Biochemist: The target is the KEOPS complex Pcc1-like subunit from Halobacteria: MNRQTATVVATLTVRVPLGASGSLVDGAARVVDRTGAVARLEELTVRTVAPGLNDTTVDCRVRFEPADDASDERVRARLEDGVGVLAVEAVDSVEGDPPVVDTDPVRTG

The starting antibody Fv, numbered sequentially along each chain, is: VH: QVQLVQSGAEVKKPGASVKVSCKAFGYTFTDHYIHWVRQAPGQGLEWVGWIDPYRGRTRYAQKFQGRVTMTRDTSISTAYMELSRLRSDDTAVYYCARAKKYLRRTLDSWGQGTMVTVSS VL: DIQMTQSPSSVSASVGDRVTIACQASQYIGLNLNWYQQRPGKAPQLLIYAAALLRSGVPSRFSGSGSGTDFTLTINSLQPEDFATYYCQQADSDPLTFGGGTKLEIK

In silico complex, binder last:
Amino acid sequence: MNRQTATVVATLTVRVPLGASGSLVDGAARVVDRTGAVARLEELTVRTVAPGLNDTTVDCRVRFEPADDASDERVRARLEDGVGVLAVEAVDSVEGDPPVVDTDPVRTG
Amino acid sequence: QVQLVQSGAEVKKPGASVKVSCKAFGYTFTDHYIHWVRQAPGQGLEWVGWIDPYRGRTRYAQKFQGRVTMTRDTSISTAYMELSRLRSDDTAVYYCARAKKYLRRTLDSWGQGTMVTVSS
Amino acid sequence: DIQMTQSPSSVSASVGDRVTIACQASQYIGLNLNWYQQRPGKAPQLLIYAAALLRSGVPSRFSGSGSGTDFTLTINSLQPEDFATYYCQQADSDPLTFGGGTKLEIK
Repeated sequence: MNRQTATVVATLTVRVPLGASGSLVDGAARVVDRTGAVARLEELTVRTVAPGLNDTTVDCRVRFEPADDASDERVRARLEDGVGVLAVEAVDSVEGDPPVVDTDPVRTG
Repeated sequence: QVQLVQSGAEVKKPGASVKVSCKAFGYTFTDHYIHWVRQAPGQGLEWVGWIDPYRGRTRYAQKFQGRVTMTRDTSISTAYMELSRLRSDDTAVYYCARAKKYLRRTLDSWGQGTMVTVSS
Repeated sequence: DIQMTQSPSSVSASVGDRVTIACQASQYIGLNLNWYQQRPGKAPQLLIYAAALLRSGVPSRFSGSGSGTDFTLTINSLQPEDFATYYCQQADSDPLTFGGGTKLEIK
């Protein structure tokens, strides 16, 4: 099966430093990007926000193309090891996009 | 400066089709979803659908499924919405709007709107 | 589909007043709530995303609060340019759905 565009949906909690450049979402995206699990970050949805003195804790759901064909367990481990990642609650591989025609994105889950 | 510039107003008869264009400026076109939202005169906002310009993937509101087609041309940073089998209750201003990067349902920049009038 | 109920449908107020607009989702949406301002004859503009985060350039007299199903937009010290229609919109899932709008008129 030719699944080179596989997609991962993960739920995680990240810490974004106060004064980080860009929006809060940009800051959270950088935390996820630098874990090494991600080839292309497609979406980051904020679920909860907890402001602190020097940072903001963001509970978010991310949708991304993984960097390689690693198992969900290995993807989770890479995310968990990321600097600024406080917790990983869920990691699920989902079917990738159809080649040219897209359908309902709620098929995941 | 992010800007979305839409094609001009259209007057159509029932049963015809309309194709509205939305040219994007000031950002990487393929990094952001484009949504289409319409507003009938004196009414609220109604979502029509989105396109992911990176892969050409689309999703449409159920009421438009089968009548709407969203496409894009990445070489000219332009998105299109075509609505077919027009009827009088399709009379509205049609907006294209850019989603924030990573927040695909948050519309942070809007085109000026295109009035589509459907009358016999 | 997630229904968005917005109240009031209109409000009259004076410059300098404090105005509060309510928005309720038919199911849990977390913080996935946006607010838009639409001035007459113009396209909507994003004011607030993720319930309480101000878009860059939006004056601090605008604030958003709430989570889950109940949300509030507050405008402190109303200015002449604030007379517009305001829409909430859930960003949790497709289809995107909007509140019915709140028209803020000068008294």

Structural biologist: All structures and binding effects here are computed predictions, untested by experiment.

Biochemist: True or false: the heavy R104K mutant and its parent, the starting design, bind about equally?

Structural biologist: True, by prediction. Heavy Arg104 in CDR-H3 forms a salt bridge with target Glu43, near the like-charged target Arg63. Lysine still touches Glu43 but loses the bridge, and heavy Tyr102 loses its packing against target Leu44. That bridge seems dispensable. The parent stays.

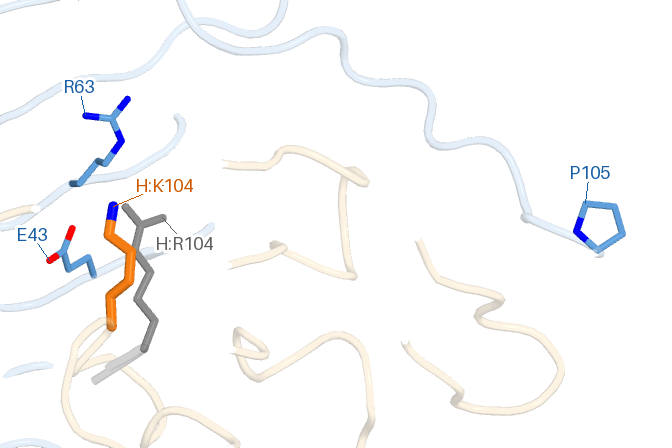
Heavy R104K near target Glu43, Arg63 and Pro105, with the old side chain gray, the new one orange and target residues blue. In every panel, a dashed line is a polar contact in that particular model; the text counts only contacts that most of the models share.

Biochemist: What's the verdict on light L31S?

Structural biologist: Unfavourable, with weaker predicted binding. Light Leu31 in CDR-L1 rests against target Arg47 and Thr48. The mutant cannot be placed reliably, but small, polar serine probably covers that strand less well.

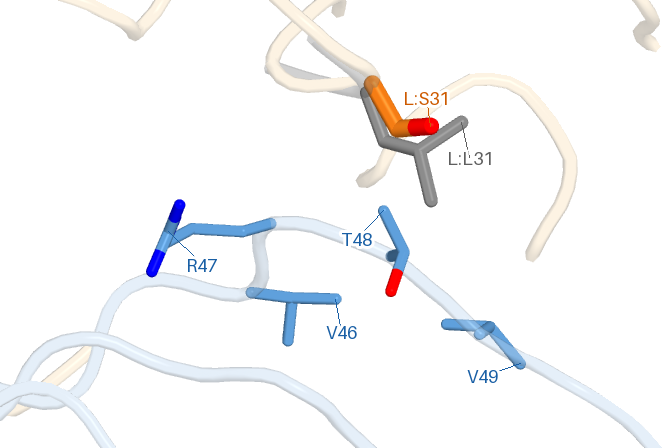
Light L31S, laid onto the parent's pose, beside target Val46, Arg47, Thr48 and Val49.

Biochemist: Should I expect heavy R57N to leave binding intact, or change it?

Structural biologist: Expect it roughly intact. Heavy Arg57 in CDR-H2 makes a salt bridge to target Asp97, and asparagine substitutes a hydrogen bond. The binder shifts, losing some packing but pairing heavy Arg55 with target Glu42 and light Tyr49 with target Ser23. These changes may cancel out, and the parent is kept.

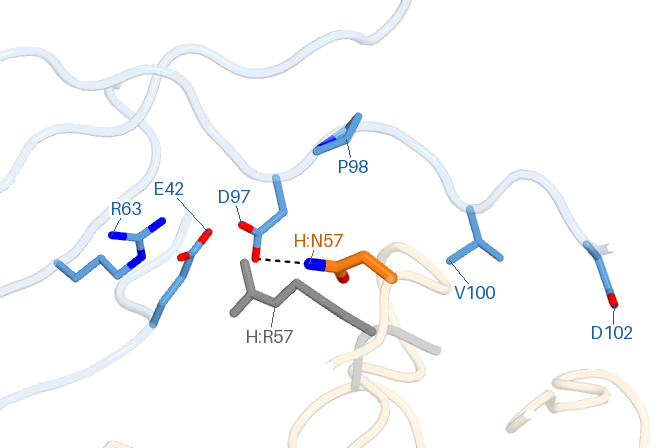
Heavy R57N with target Glu42, Arg63 and Asp97.

Biochemist: Does heavy D52L enhance binding?

Structural biologist: No, it reduces predicted binding. Heavy Asp52 in CDR-H2 only grazes target Arg40, and the mutant's pose is uncertain. Aspartate may offer a useful countercharge or support the loop's shape in a way leucine cannot.

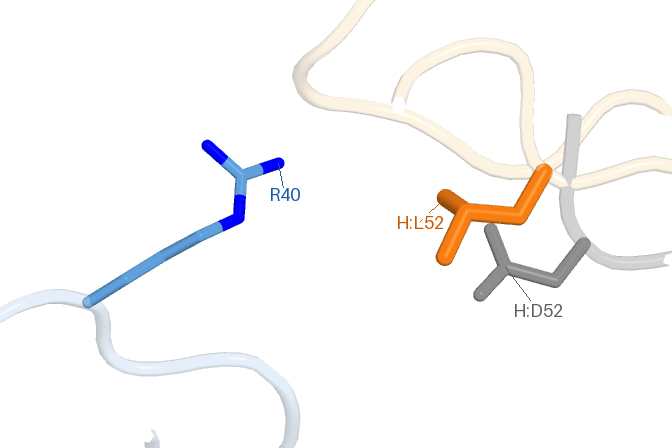
Heavy D52L beside target Arg40.

Biochemist: Say we combine heavy R57H/light N32L. Gain, loss, or no real change?

Structural biologist: A large predicted loss. In the parent, heavy Arg57 pairs with target Asp97, while light Asn32 in CDR-L1 brushes target Thr45 and Val46. Histidine is mostly uncharged and leucine's side chain cannot hydrogen-bond, but with both changed and no dependable structure, I can't assign the blame.

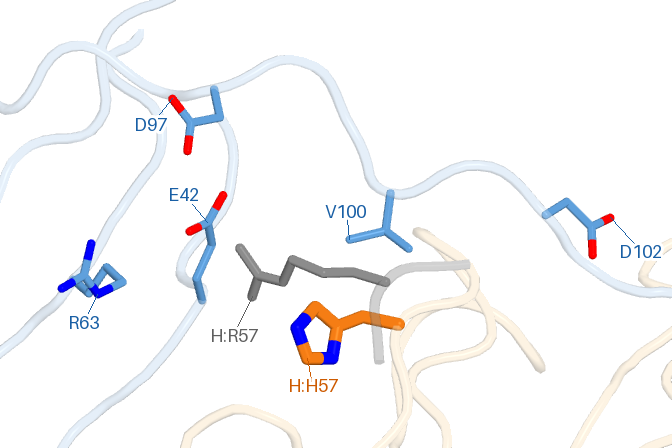
Heavy R57H with target Glu42, Arg63 and Asp97.

Biochemist: Does light N32D lose or gain affinity relative to the parent?

Structural biologist: It is predicted to lose affinity. The neutral amide beside target Thr45 and Val46 becomes a similarly sized carboxylate. No clear binding arrangement emerges, but a negative charge may be costly against these uncharged residues.

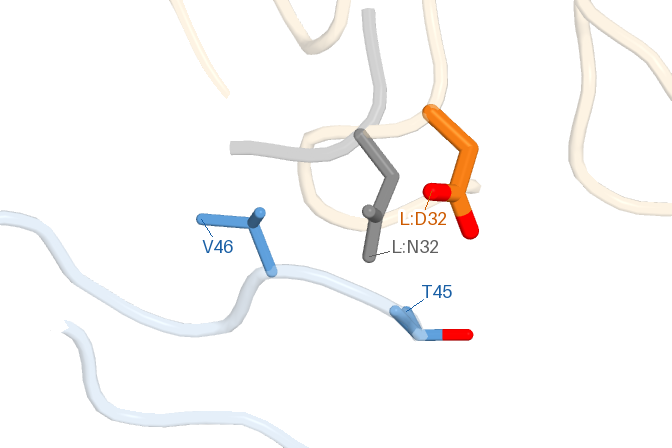
Light N32D beside target Thr45 and Val46.

Biochemist: True or false: heavy Y102V binds about as well as the parent?

Structural biologist: False; it is predicted to bind far worse. Heavy Tyr102 in CDR-H3 nestles against target Val25 and Ala29 on a helix and Leu41 and Leu44 on a strand, with a backbone-to-backbone hydrogen bond to Leu44. The mutant has no trustworthy pose. Short, branched valine presumably cannot span helix and strand as the ring does.

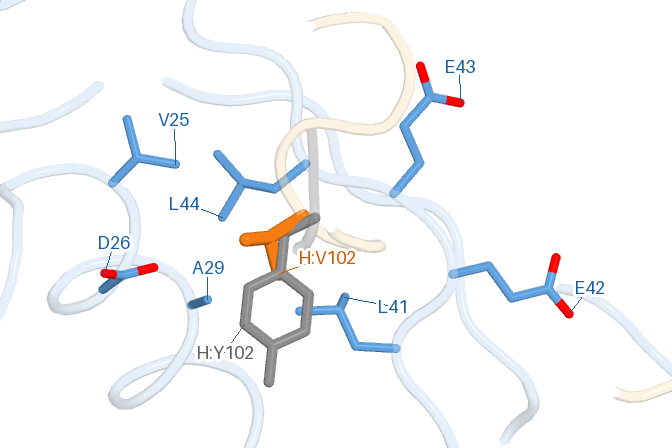
Heavy Y102V among target Val25, Ala29, Leu41 and Leu44.

Biochemist: What's the verdict on light L53H?

Structural biologist: Neutral, with predicted binding about unchanged. Light Leu53 in CDR-L2 hardly reaches target Leu24, and histidine finds no consistent partner, suggesting a peripheral position. As the binder moves, heavy Arg57 gains a salt bridge to target Glu42, while heavy Tyr102 and light Leu31 lose some packing. The starting design remains the parent.

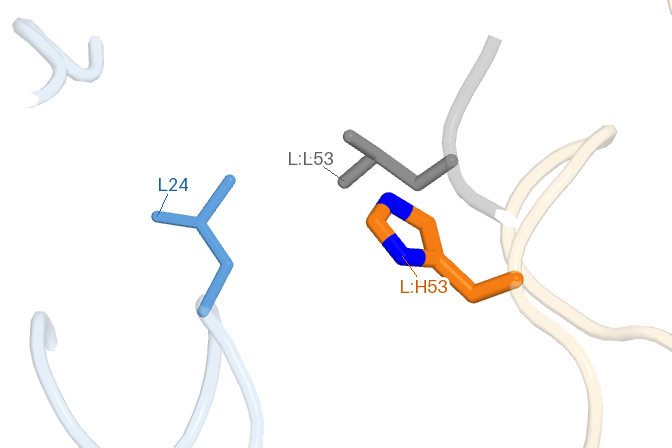
Light L53H near target Leu24.

Biochemist: Should I expect heavy R104W to preserve binding, or change it?

Structural biologist: Change it for the worse, the predictions say. Tryptophan cannot reproduce arginine's salt bridge to target Glu43, and its placement is unresolved. Since lysine loses that bridge harmlessly, the likelier problem is the bulky ring or the missing positive charge.

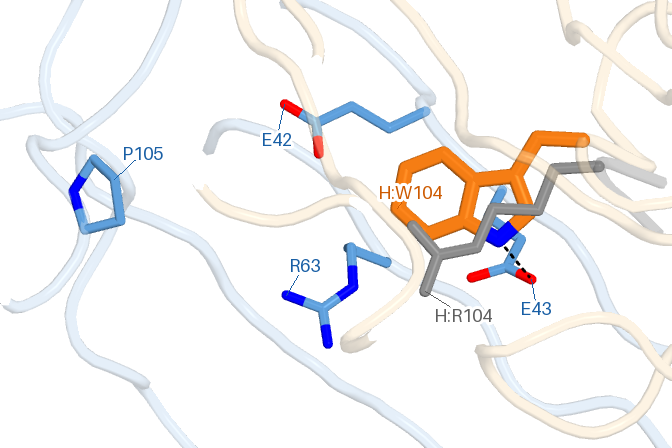
Heavy R104W with target Glu42, Glu43, Arg63 and Pro105.

Biochemist: Does heavy K101R enhance binding?

Structural biologist: Yes, it enhances predicted binding. Heavy Lys101 in CDR-H3 only skims target Val25. Arginine lies against target Arg40 and hydrogen-bonds to the backbone of target Leu41, which apparently outweighs the charge repulsion. The pose adjusts, and target Asp26 gains a salt bridge from heavy Lys100 and a hydrogen bond from heavy Tyr102, although heavy Arg57, Tyr102 and Arg104 give up some packing. This mutant becomes the parent.

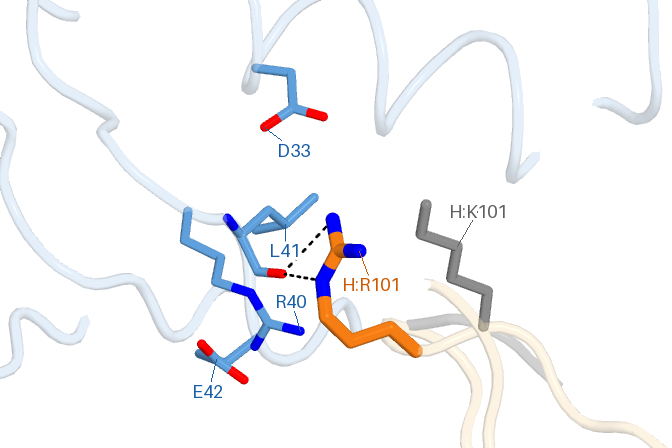
Heavy K101R with target Asp33, Arg40, Leu41 and Glu42.

Biochemist: Say we put light Y49F into that parent. Gain, loss, or no real change?

Structural biologist: No real change is predicted. Light Tyr49, a framework residue, sits against target Val25. Phenylalanine keeps that contact and adds target Ser23, while a shift brings heavy Arg57 back against target Asp97. The ring seems sufficient without its hydroxyl. The mutation isn't carried forward.

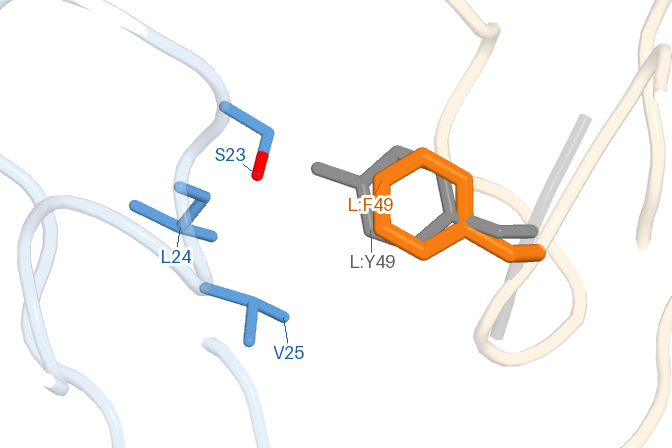
Light Y49F beside target Ser23, Leu24 and Val25.

Biochemist: Does heavy R101I lose or gain affinity?

Structural biologist: It loses a great deal of predicted affinity. Isoleucine lacks arginine's reach along target Arg40, and its side chain cannot donate a hydrogen bond to the target's Leu41 backbone. The modelled complex is too uncertain to inspect, but I infer that this position needs a long donor. Arginine stays.

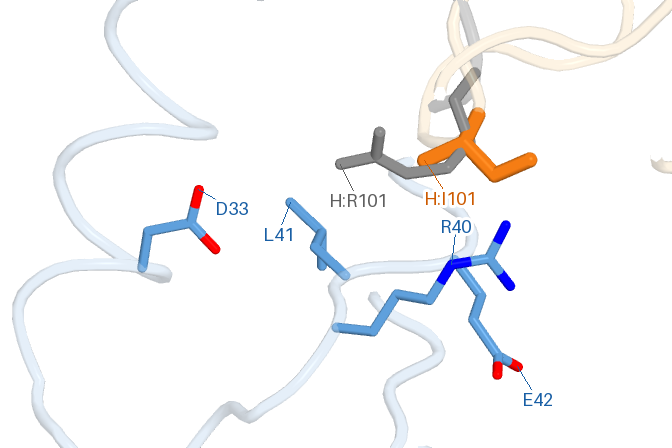
Heavy R101I with target Asp33, Arg40, Leu41 and Glu42.

Biochemist: True or false: heavy R105K/light A52I and the parent bind about equally?

Structural biologist: False; the mutant is predicted to bind better. In CDR-H3, heavy Lys105 keeps arginine's salt bridge to target Glu43. In CDR-L2, light Ala52 has no lasting contact, whereas isoleucine reaches target Val49. That hydrophobic contact is a plausible cause, but the pose also moves and neither mutation is examined alone. Both pass into the new parent.

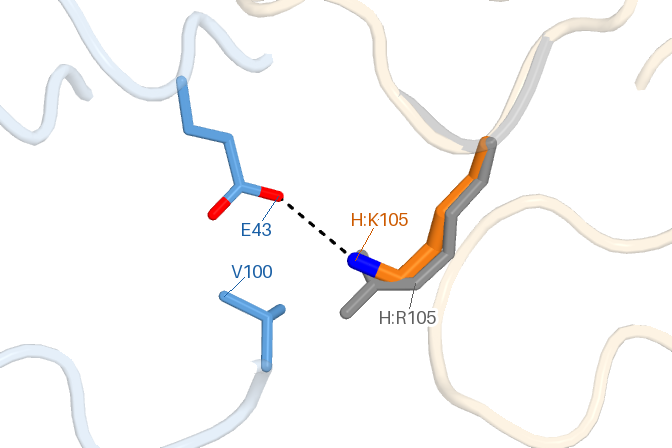
Heavy R105K near target Glu43 and Val100, with the old binder laid onto the new pose.

Biochemist: What's the verdict on light L31I?

Structural biologist: Strongly unfavourable, with far weaker predicted binding. In this parent, light Leu31 makes only glancing contact with target Val46, Arg47 and Thr48. Isoleucine settles against Val46 and Arg47 in a shifted pose, and heavy Arg101 gains packing with target Leu41. These contacts don't explain the loss. Leucine is retained.

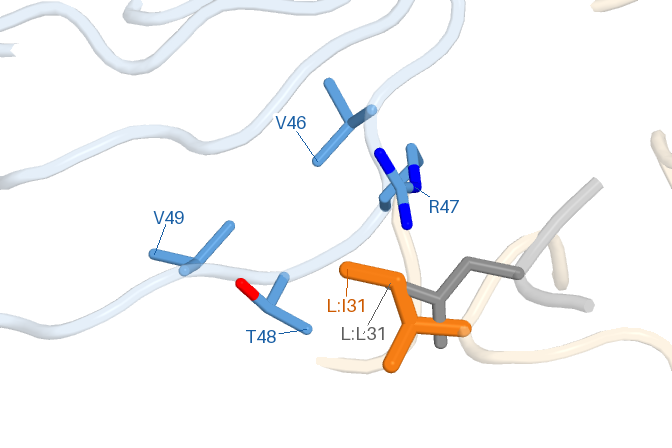
Light L31I beside target Val46, Arg47, Thr48 and Val49.

Biochemist: Should I expect light N32Q to leave binding intact, or change it?

Structural biologist: Expect a change for the better. Light Asn32 scarcely meets target Thr45. With the pose adjusted, glutamine rests against Thr45 and hydrogen-bonds to the backbone of target Val46. Its extra methylene probably brings the neutral amide within reach of the strand. The mutation is kept.

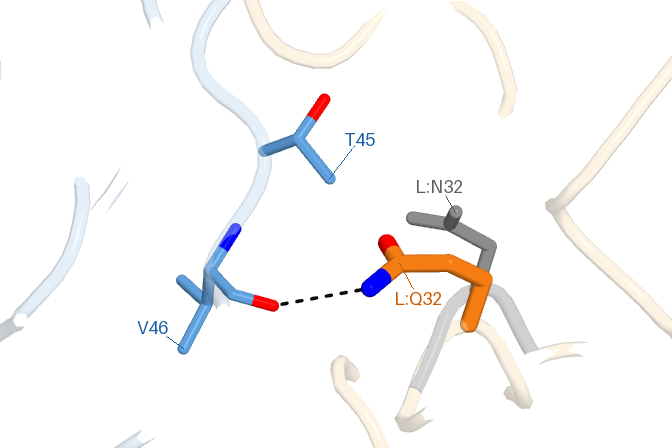
Light N32Q beside target Thr45 and Val46.

Biochemist: Which design ranks highest overall?

Structural biologist: The one carrying heavy K101R/R105K and light N32Q/A52I. It is predicted to bind far better than the start, with moderate confidence in the modelled interface. Its sequence is: VH: QVQLVQSGAEVKKPGASVKVSCKAFGYTFTDHYIHWVRQAPGQGLEWVGWIDPYRGRTRYAQKFQGRVTMTRDTSISTAYMELSRLRSDDTAVYYCARAKRYLRKTLDSWGQGTMVTVSS VL: DIQMTQSPSSVSASVGDRVTIACQASQYIGLQLNWYQQRPGKAPQLLIYAAILLRSGVPSRFSGSGSGTDFTLTINSLQPEDFATYYCQQADSDPLTFGGGTKLEIK

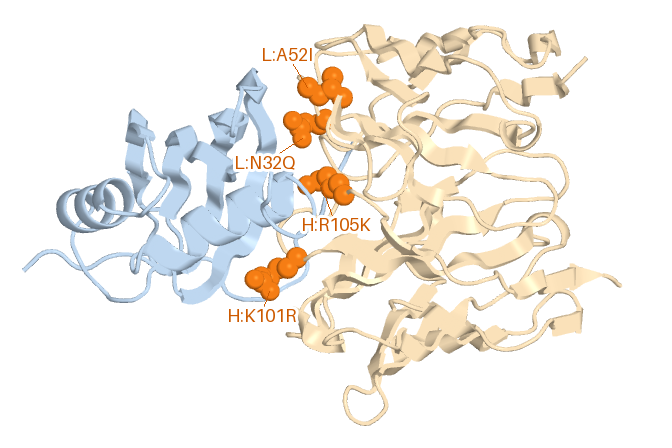
The whole final complex, with the target pale blue, the binder pale orange and side chains that differ from the start as orange spheres.

Biochemist: So what does this target want from a binder?

Structural biologist: The predictions favour an interface centred on CDR-H3. Heavy Tyr102 provides a large ring between the target's helix and strand, and heavy Arg101 a long donor to the target's Leu41 backbone. Positive side chains at heavy 100 and 105 meet target Asp26 and Glu43, while heavy 104 accepts arginine or lysine. From CDR-H2, heavy Tyr54 covers target Arg40 and heavy Arg55 pairs with target Glu65.

On the light chain, they favour leucine at 31, glutamine's long neutral amide at 32 and an aromatic ring at 49 against target Val25. Light Ile52 against target Val49 may help too, though its support comes from a double mutant.

They disfavour leucine at heavy 52, isoleucine at heavy 101, valine at heavy 102, tryptophan at heavy 104, aspartate at light 32, and serine or even the closely related isoleucine at light 31.